Scientist: The target is the sulfite reductase [NADPH] flavoprotein alpha-component (CysJ) of Buchnera aphidicola subsp. Schizaphis graminum.

Target sequence: YKPAVATVLLNQKITGRNSTKDVHHIELDITNSNIVYTPGDALGVWYQNSSQLIKQILKLLSIRISDKVKVKDKIITIFEALKKNFELTTNTKHIIQKYTDVTQNKFLKKIISDNKKLNNYVKKTPLLKMIYDHPKKLSSQQLISILRPLKPRLYSISSSQSEMNDEVHITVGVVKKQISGTIHLGGSSSYLSQFLKIDDSVKIFVEEKSNFRLP

Starting nanobody, numbered sequentially: QVQLVESGGGMVQPGGSLRLSCAASGFTFSDYDMAWVRRAPGKGPEWVSMISGSGDSTSYADSVKGRFTISRDNAKNTLYLQMNSLKPEDTALYYCVTEYYMYDSGMFSWGQGTQVTVSS

The two are predicted to dock like this:
């Protein structure tokens, strides 16, 4: 895929006040990009993690927000690293295994030793919930070693380039989860719906002729 | 594989009625919430109405409450929108939309739309 930078033209909640659903229509300016898309294509979006989520994780792991880490060949703060470089909402078997190895948590050791229990735990437990339930003091570099690189998210394109030559439109449903009595938004859906403002830049690409199936 | 095909649009005079249909295929229709979204000329999309997979829960935009009724027939894999007391401002391209979840986002699949034109 060919990465491009788009500018936000519109970010609008389009569900009613009484709806239990929170859905946003987002219009992106792709003028002067090499972006070409057709109906049925998807838009890939690189999102950023919220400051609130980052601070919660760092607090639970006793990590100072200003600590430095090496990411590839750059030395940056742990806050900057988590904001743009790593997955913080999705949990995986790999992440659970690494967290268990670093923390030596007894409960998690039992989970990973039984494939059925591990499969169920992955489905039920976002990353923040695992850390909240099983906190431990870690170094910033240990945290980085546990996490997976941030991957872009795909959204169905709701516009036609034949009608809207310089624009691409997507529709995003906001994901909410309750953790410890607090409502937490999904990473990509909250970025696109709540934090992305008119005139902000967003990194995108087109995924052509995607075959998707409903789960 | 997901296909959503709208039909039933056309031209109608103010005060008239139309019934839109959306034939769905390529997925288990009854498992997914459905919606009608319209795009009027020169305006952004408007989320007109939503219905839960079972059909038990519905919602409407304020602009259409009391005039439009969303329904579904899960045995026929078909979504409907009954539009009564139509006004010129209801003129729009109407899309059938299904909602699903992937990772940390609500996702949507769109039909191609059916045109509704309300004019004298």
């Amino acid at each position: 895929y060919k990465p491009a930078v788009a500018t936000v033209l519109l970010n609008q909640k389009i569900t009613g006040r009484n709806s239990t659903k929170d859905v946003h229509h987002i219009e992106l300016d792709i003028t002067n990009s090499n972006i070409v898309y057709t109906p049925g294509d998807a838009l890939g979006v690189w999102y950023q993690n919220s400051s609130q989520l980052i601070k919660q994780i760092l607090k639970l792991l006793s990590i100072r927000i200003s600590d430095k880490v090496k990411v590839k060949d750059k030395i940056i703060t742990i806050f900057e690293a988590l904001k743009k470089n790593f997955e913080l909402t999705t949990n995986t078997k790999h992440i659970i295994q690494k967290y268990t190895d670093v923390t030596q948590n007894k409960f998690l050791k039992k989970i990973i030793s039984d494939n059925k229990k591990l499969n169920n735990y992955v489905k039920k437990t976002p990353l923040l919930k695992m850390i909240y339930d099983h906190p431990k003091k870690l170094s910033s570099q240990q945290l980085i070693s546990i996490l997976r690189p941030l991957k872009p998210r795909l959204y169905s394109i709701s516009s036609s380039q034949s009608e809207m030559n310089d624009e691409v439109h997507i529709t995003v449903g906001v994901v909410k989860k309750q953790i410890s009595g607090t409502i937490h938004l999904g990473g990509s859906s909250s970025y696109l719906s709540q934090f992305l403002k008119i005139d902000d830049s967003v990194k995108i690409f087109v995924e052509e002729k995607s075959n998707f199936r409903l789960p | 594989q997901v296909q959503l095909v709208e039909s039933g649009g056309g031209m109608v005079q103010p005060g008239g009625s139309l019934r839109l249909s959306c034939a769905a295929s390529g997925f288990t229709f009854s498992d997914y919430d459905m919606a009608w979204v319209r795009r009027a000329p020169g305006k952004g999309p408007e989320w007109v109405s939503m219905i839960s997979g079972s059909g038990d829960s519905t919602s409407y935009a304020d602009s259409v409450k009391g005039r439009f009724t969303i329904s579904r027939d899960n045995a026929k894999n078909t979504l409907y929108l009954q539009m009564n007391s139509l006004k010129p401002e209801d003129t729009a391209l109407y899309y059938c939309v299904t909602e699903y979840y992937m990772y940390d986002s609500g996702m949507f699949s769109w039909g191609q739309g059916t045109q509704v034109t309300v004019s004298s």

Colleague: All structures and binding outcomes here are computational estimates, and none has been measured.

Scientist: What does Phe108 to Tyr do in the binder's CDR3?

Colleague: Predicted binding is essentially unchanged, so the starting design remains the template. Either ring rests against target Val23, Thr171, Val172 and Gly173. The added hydroxyl finds no partner, and a backbone hydrogen bond to target Ser156 is lost.

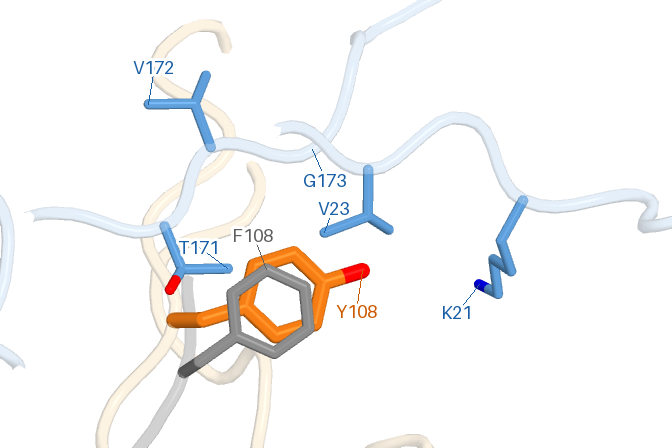
Phe108 to Tyr, with the old side chain gray, the new one orange, and target residues including Val23 and Thr171 blue. Each close-up shows one of several predicted models, with close polar atoms joined by dashes; a bond that most other predictions lack is treated as absent in the text.

Scientist: And Asp104 to Gln, in the same loop?

Colleague: That mutant ranks lower and is dropped. Aspartate forms a salt bridge with target Arg153 and hydrogen bonds to target Thr89 and the Gly187 to Ser189 stretch. With glutamine, the binder has no reliable placement, possibly because this network needs the negative charge.

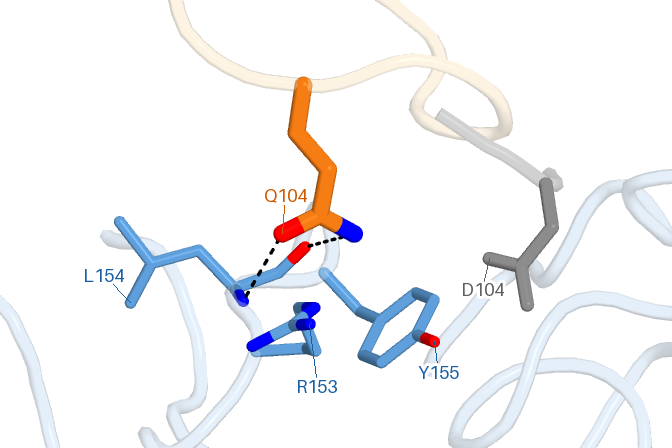
Asp104 to Gln near target Arg153, Leu154 and Tyr155, with the old binder overlaid on the new pose.

Scientist: What about Thr98 to Lys, early in CDR3?

Colleague: Computed binding goes up sharply, and this becomes the template. Threonine has no consistent target contact, whereas lysine hydrogen bonds to the backbone of target Pro215, presumably thanks to its longer reach. Binder Trp47 and Tyr103 also gain backbone hydrogen bonds to target Ile14 and His184, respectively, which may contribute.

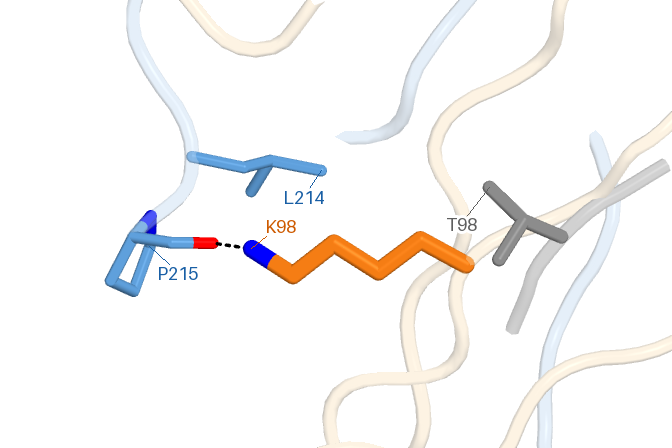
Thr98 to Lys beside target Leu214 and Pro215.

Scientist: How does Tyr103 to Ile fare, in the middle of CDR3?

Colleague: It ranks about level, and the template stays. Tyrosine touches target Pro126 and hydrogen bonds to the backbones of target Lys123 and Lys124. Isoleucine gives those up, but keeps the backbone bond to target His184 and leans against that residue, perhaps compensating.

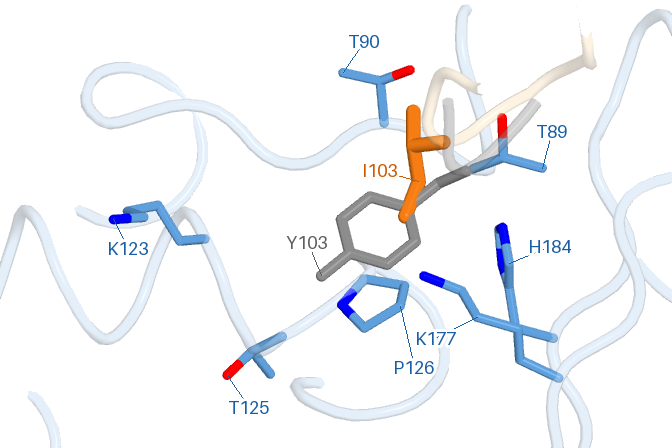
Tyr103 to Ile among target residues including Lys123, Pro126 and His184.

Scientist: And Tyr103 to Met?

Colleague: Again predicted binding holds steady, so tyrosine stays. Methionine loses the bonds to target Lys123 and Lys124 but fits against target Thr90, Pro126 and His184, keeping the backbone bond. Nonpolar contact seems able to stand in for the hydroxyl.

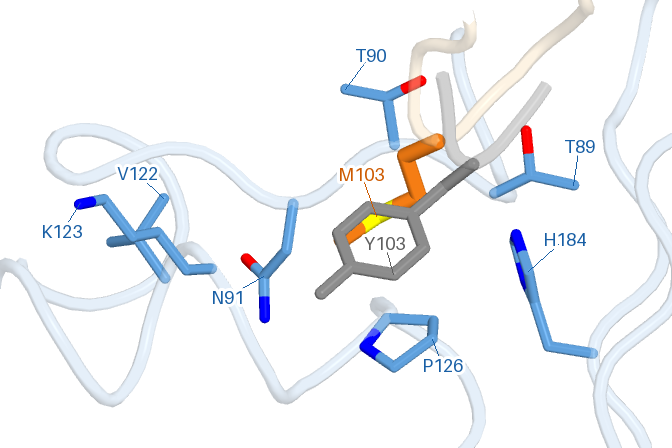
Tyr103 to Met near target Thr90, Pro126 and His184.

Scientist: What happens with Phe108 to Trp?

Colleague: Predicted binding is greatly reduced, and the template keeps phenylalanine. Its ring lies across target Val23 and Thr171 to Gly173, while the tryptophan mutant finds no dependable pose. Since tyrosine is tolerated, the double ring is probably too bulky.

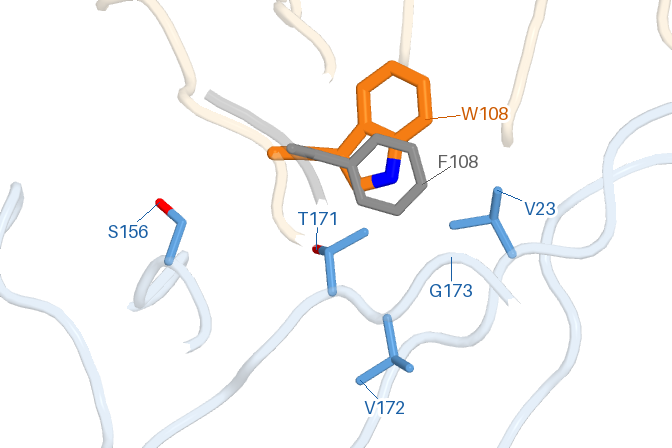
Phe108 to Trp with target Val23, Ser156 and Thr171 to Gly173.

Scientist: What about Gly106 to Gln, nearby in CDR3?

Colleague: It ranks far lower and is set aside. The backbone hydrogen bond to target Gly173 survives, and glutamine adds contact there, but the binder shifts and its Lys98 and Tyr100 lose target Pro215. This close approach may leave little room for a side chain.

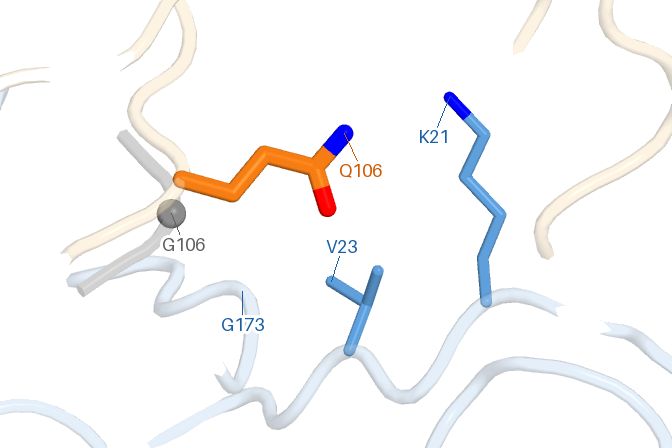
Gly106 to Gln beside target Lys21, Val23 and Gly173.

Scientist: And Tyr103 to Trp?

Colleague: Predicted binding is improved, making this the new template. Tryptophan keeps the bonds to target Lys123 and His184 and the contact with Pro126. It loses the bond to target Lys124 but also lies against target Thr89, Lys177 and His184. The broader ring likely covers this surface better than tyrosine, isoleucine or methionine.

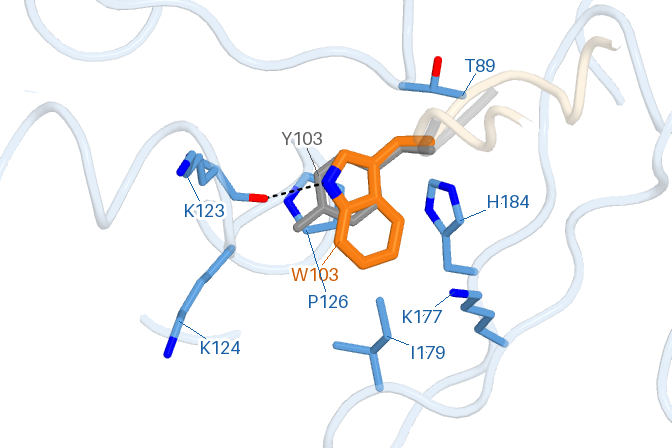
Tyr103 to Trp among target Thr89, Lys123, Pro126, Lys177 and His184.

Scientist: With Trp103 in place, what does Phe108 to Trp do?

Colleague: Computed binding goes down steeply, so Phe108 stays. The binder shifts, and tryptophan holds none of phenylalanine's contacts around target Val23 and Thr171. Binder framework residues Pro45 and Trp47 also lose target Ile14, again suggesting a poor fit.

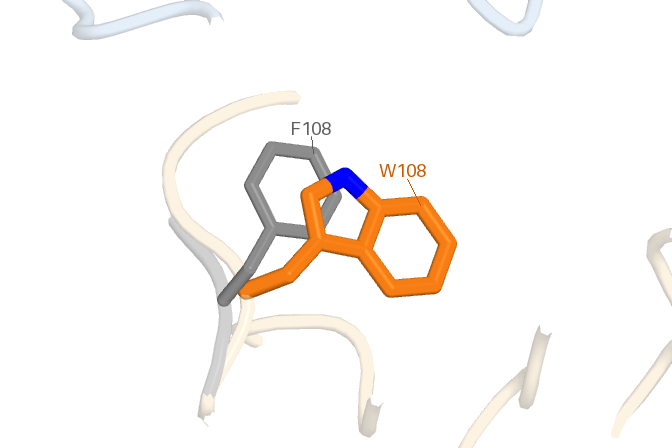
Phe108 to Trp, with the old binder overlaid on the new pose and no target residue close enough to draw.

Scientist: Suppose Met50 to His in CDR2 comes with Met107 to Trp in CDR3?

Colleague: The pair ranks about the same and is not kept. Histidine touches target Lys21 as methionine does. Tryptophan retains contact with target Arg153, Tyr155 and Leu214 and adds a hydrogen bond to the Leu154 backbone. Both largely preserve existing contacts, though opposing effects could be hidden.

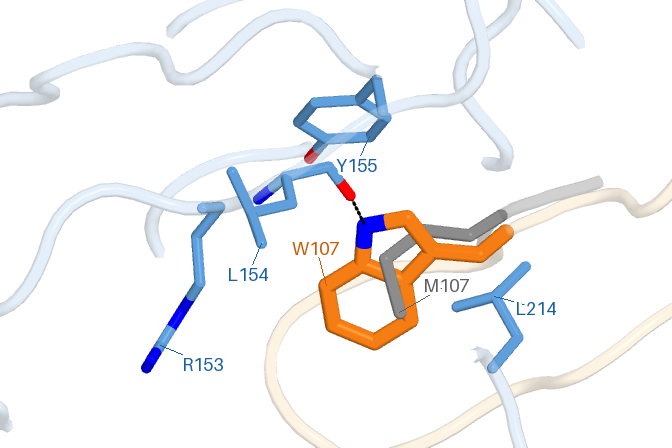
Met107 to Trp with target Arg153, Leu154, Tyr155 and Leu214.

Scientist: How about Met50 to Arg with Asp104 to Asn?

Colleague: This mutant ranks much lower, leaving the template as it is. No trustworthy pose emerges. Arginine puts a positive charge where methionine meets target Lys21, and asparagine removes the charge that pairs with target Arg153. Either or both could be responsible.

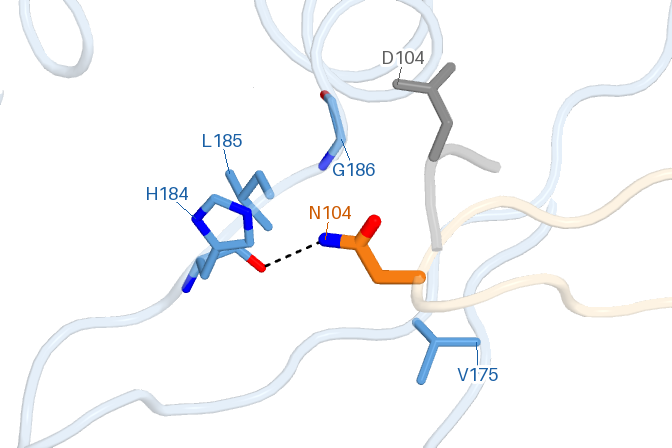
Asp104 to Asn near target Val175, His184 and Gly186, with the old binder overlaid on the new pose.

Scientist: And Asp104 to Tyr with its CDR3 neighbour Ser105 to Tyr?

Colleague: Predicted binding is strongly reduced, and neither substitution is kept. In the template, Asp104 holds its polar network and Ser105 hydrogen bonds to target Tyr155. The mutant cannot be placed with confidence. Lost charge and crowding by two large rings are plausible causes, but they cannot be separated.

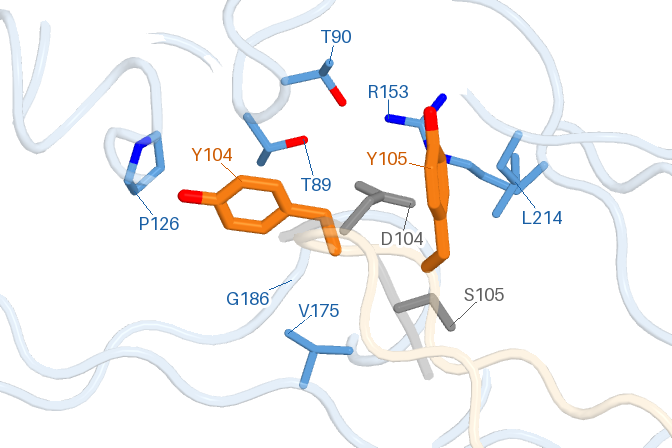
Asp104 to Tyr and Ser105 to Tyr near target Thr89, Arg153 and Gly186.

Scientist: What comes of Met50 to Glu with Met107 to Phe?

Colleague: Computed binding goes up slightly, and both enter the template. Glutamate trades contact with target Lys21 for hydrogen bonds to Ser19 and the Thr20 backbone in the same polar loop. Phenylalanine keeps methionine's contacts with target Arg153, Tyr155 and Leu214 and adds Leu154. Neither substitution can take the credit alone.

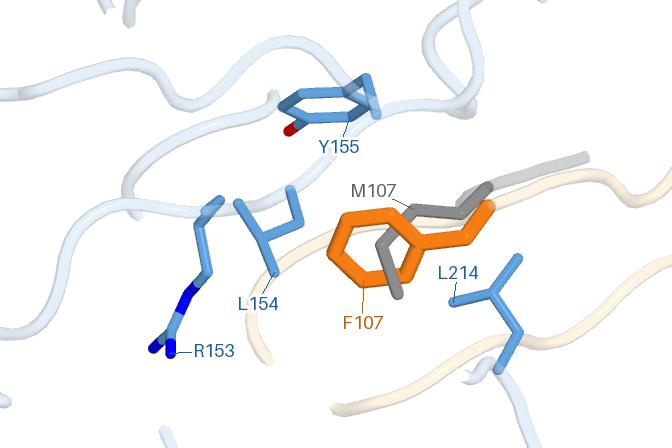
Met107 to Phe with target Arg153, Leu154, Tyr155 and Leu214.

Scientist: And Tyr101 to Met, in CDR3?

Colleague: Predicted binding is about unchanged, so tyrosine stays. Its ring meets target Lys21, Gly173 and Val175, whereas methionine only grazes target Val174 and Val175. Binder Asp33 and Glu50 gain contact with target Lys21, which may offset the loss.

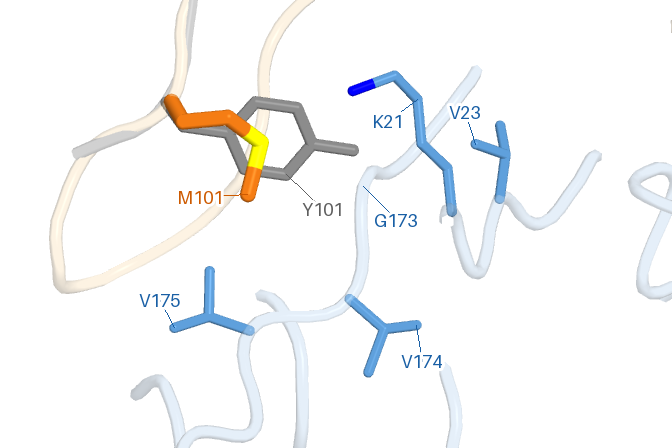
Tyr101 to Met near target Lys21, Gly173, Val174 and Val175.

Scientist: Which design ranks highest overall?

Colleague: The one carrying Met50 to Glu, Thr98 to Lys, Tyr103 to Trp and Met107 to Phe. It ranks far above the start, and its interface is predicted with confidence.

Its sequence is: QVQLVESGGGMVQPGGSLRLSCAASGFTFSDYDMAWVRRAPGKGPEWVSEISGSGDSTSYADSVKGRFTISRDNAKNTLYLQMNSLKPEDTALYYCVKEYYMWDSGFFSWGQGTQVTVSS

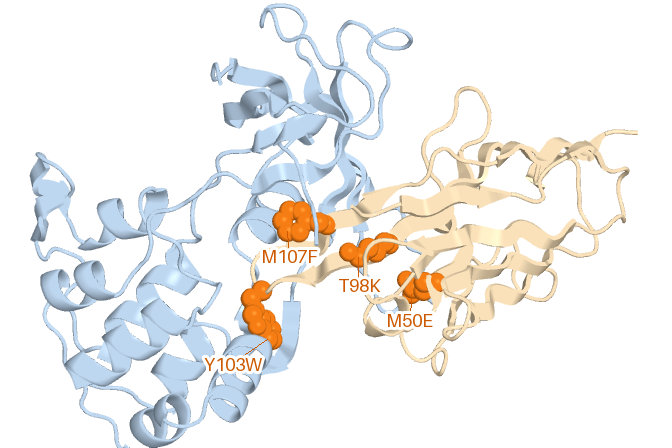
The whole final complex, with the target pale blue, the binder pale orange and side chains that differ from the start as orange spheres.

Scientist: So what does this target want from a binder?

Colleague: The predictions favor an interface carried by CDR3, supported by framework Pro45 and Trp47 against target Ile14, and by binder Asp33 and Glu99 paired with target Lys21. They favor lysine at binder position 98 to reach the backbone of target Pro215, a broad tryptophan at 103, aspartate at 104 facing target Arg153, glycine at 106 and a single aromatic ring at 108. Glu50 with Phe107 adds a little, while position 101 tolerates methionine. They argue against neutralizing Asp104, placing tyrosines at both 104 and 105, and adding bulk with glutamine at 106 or tryptophan at 108.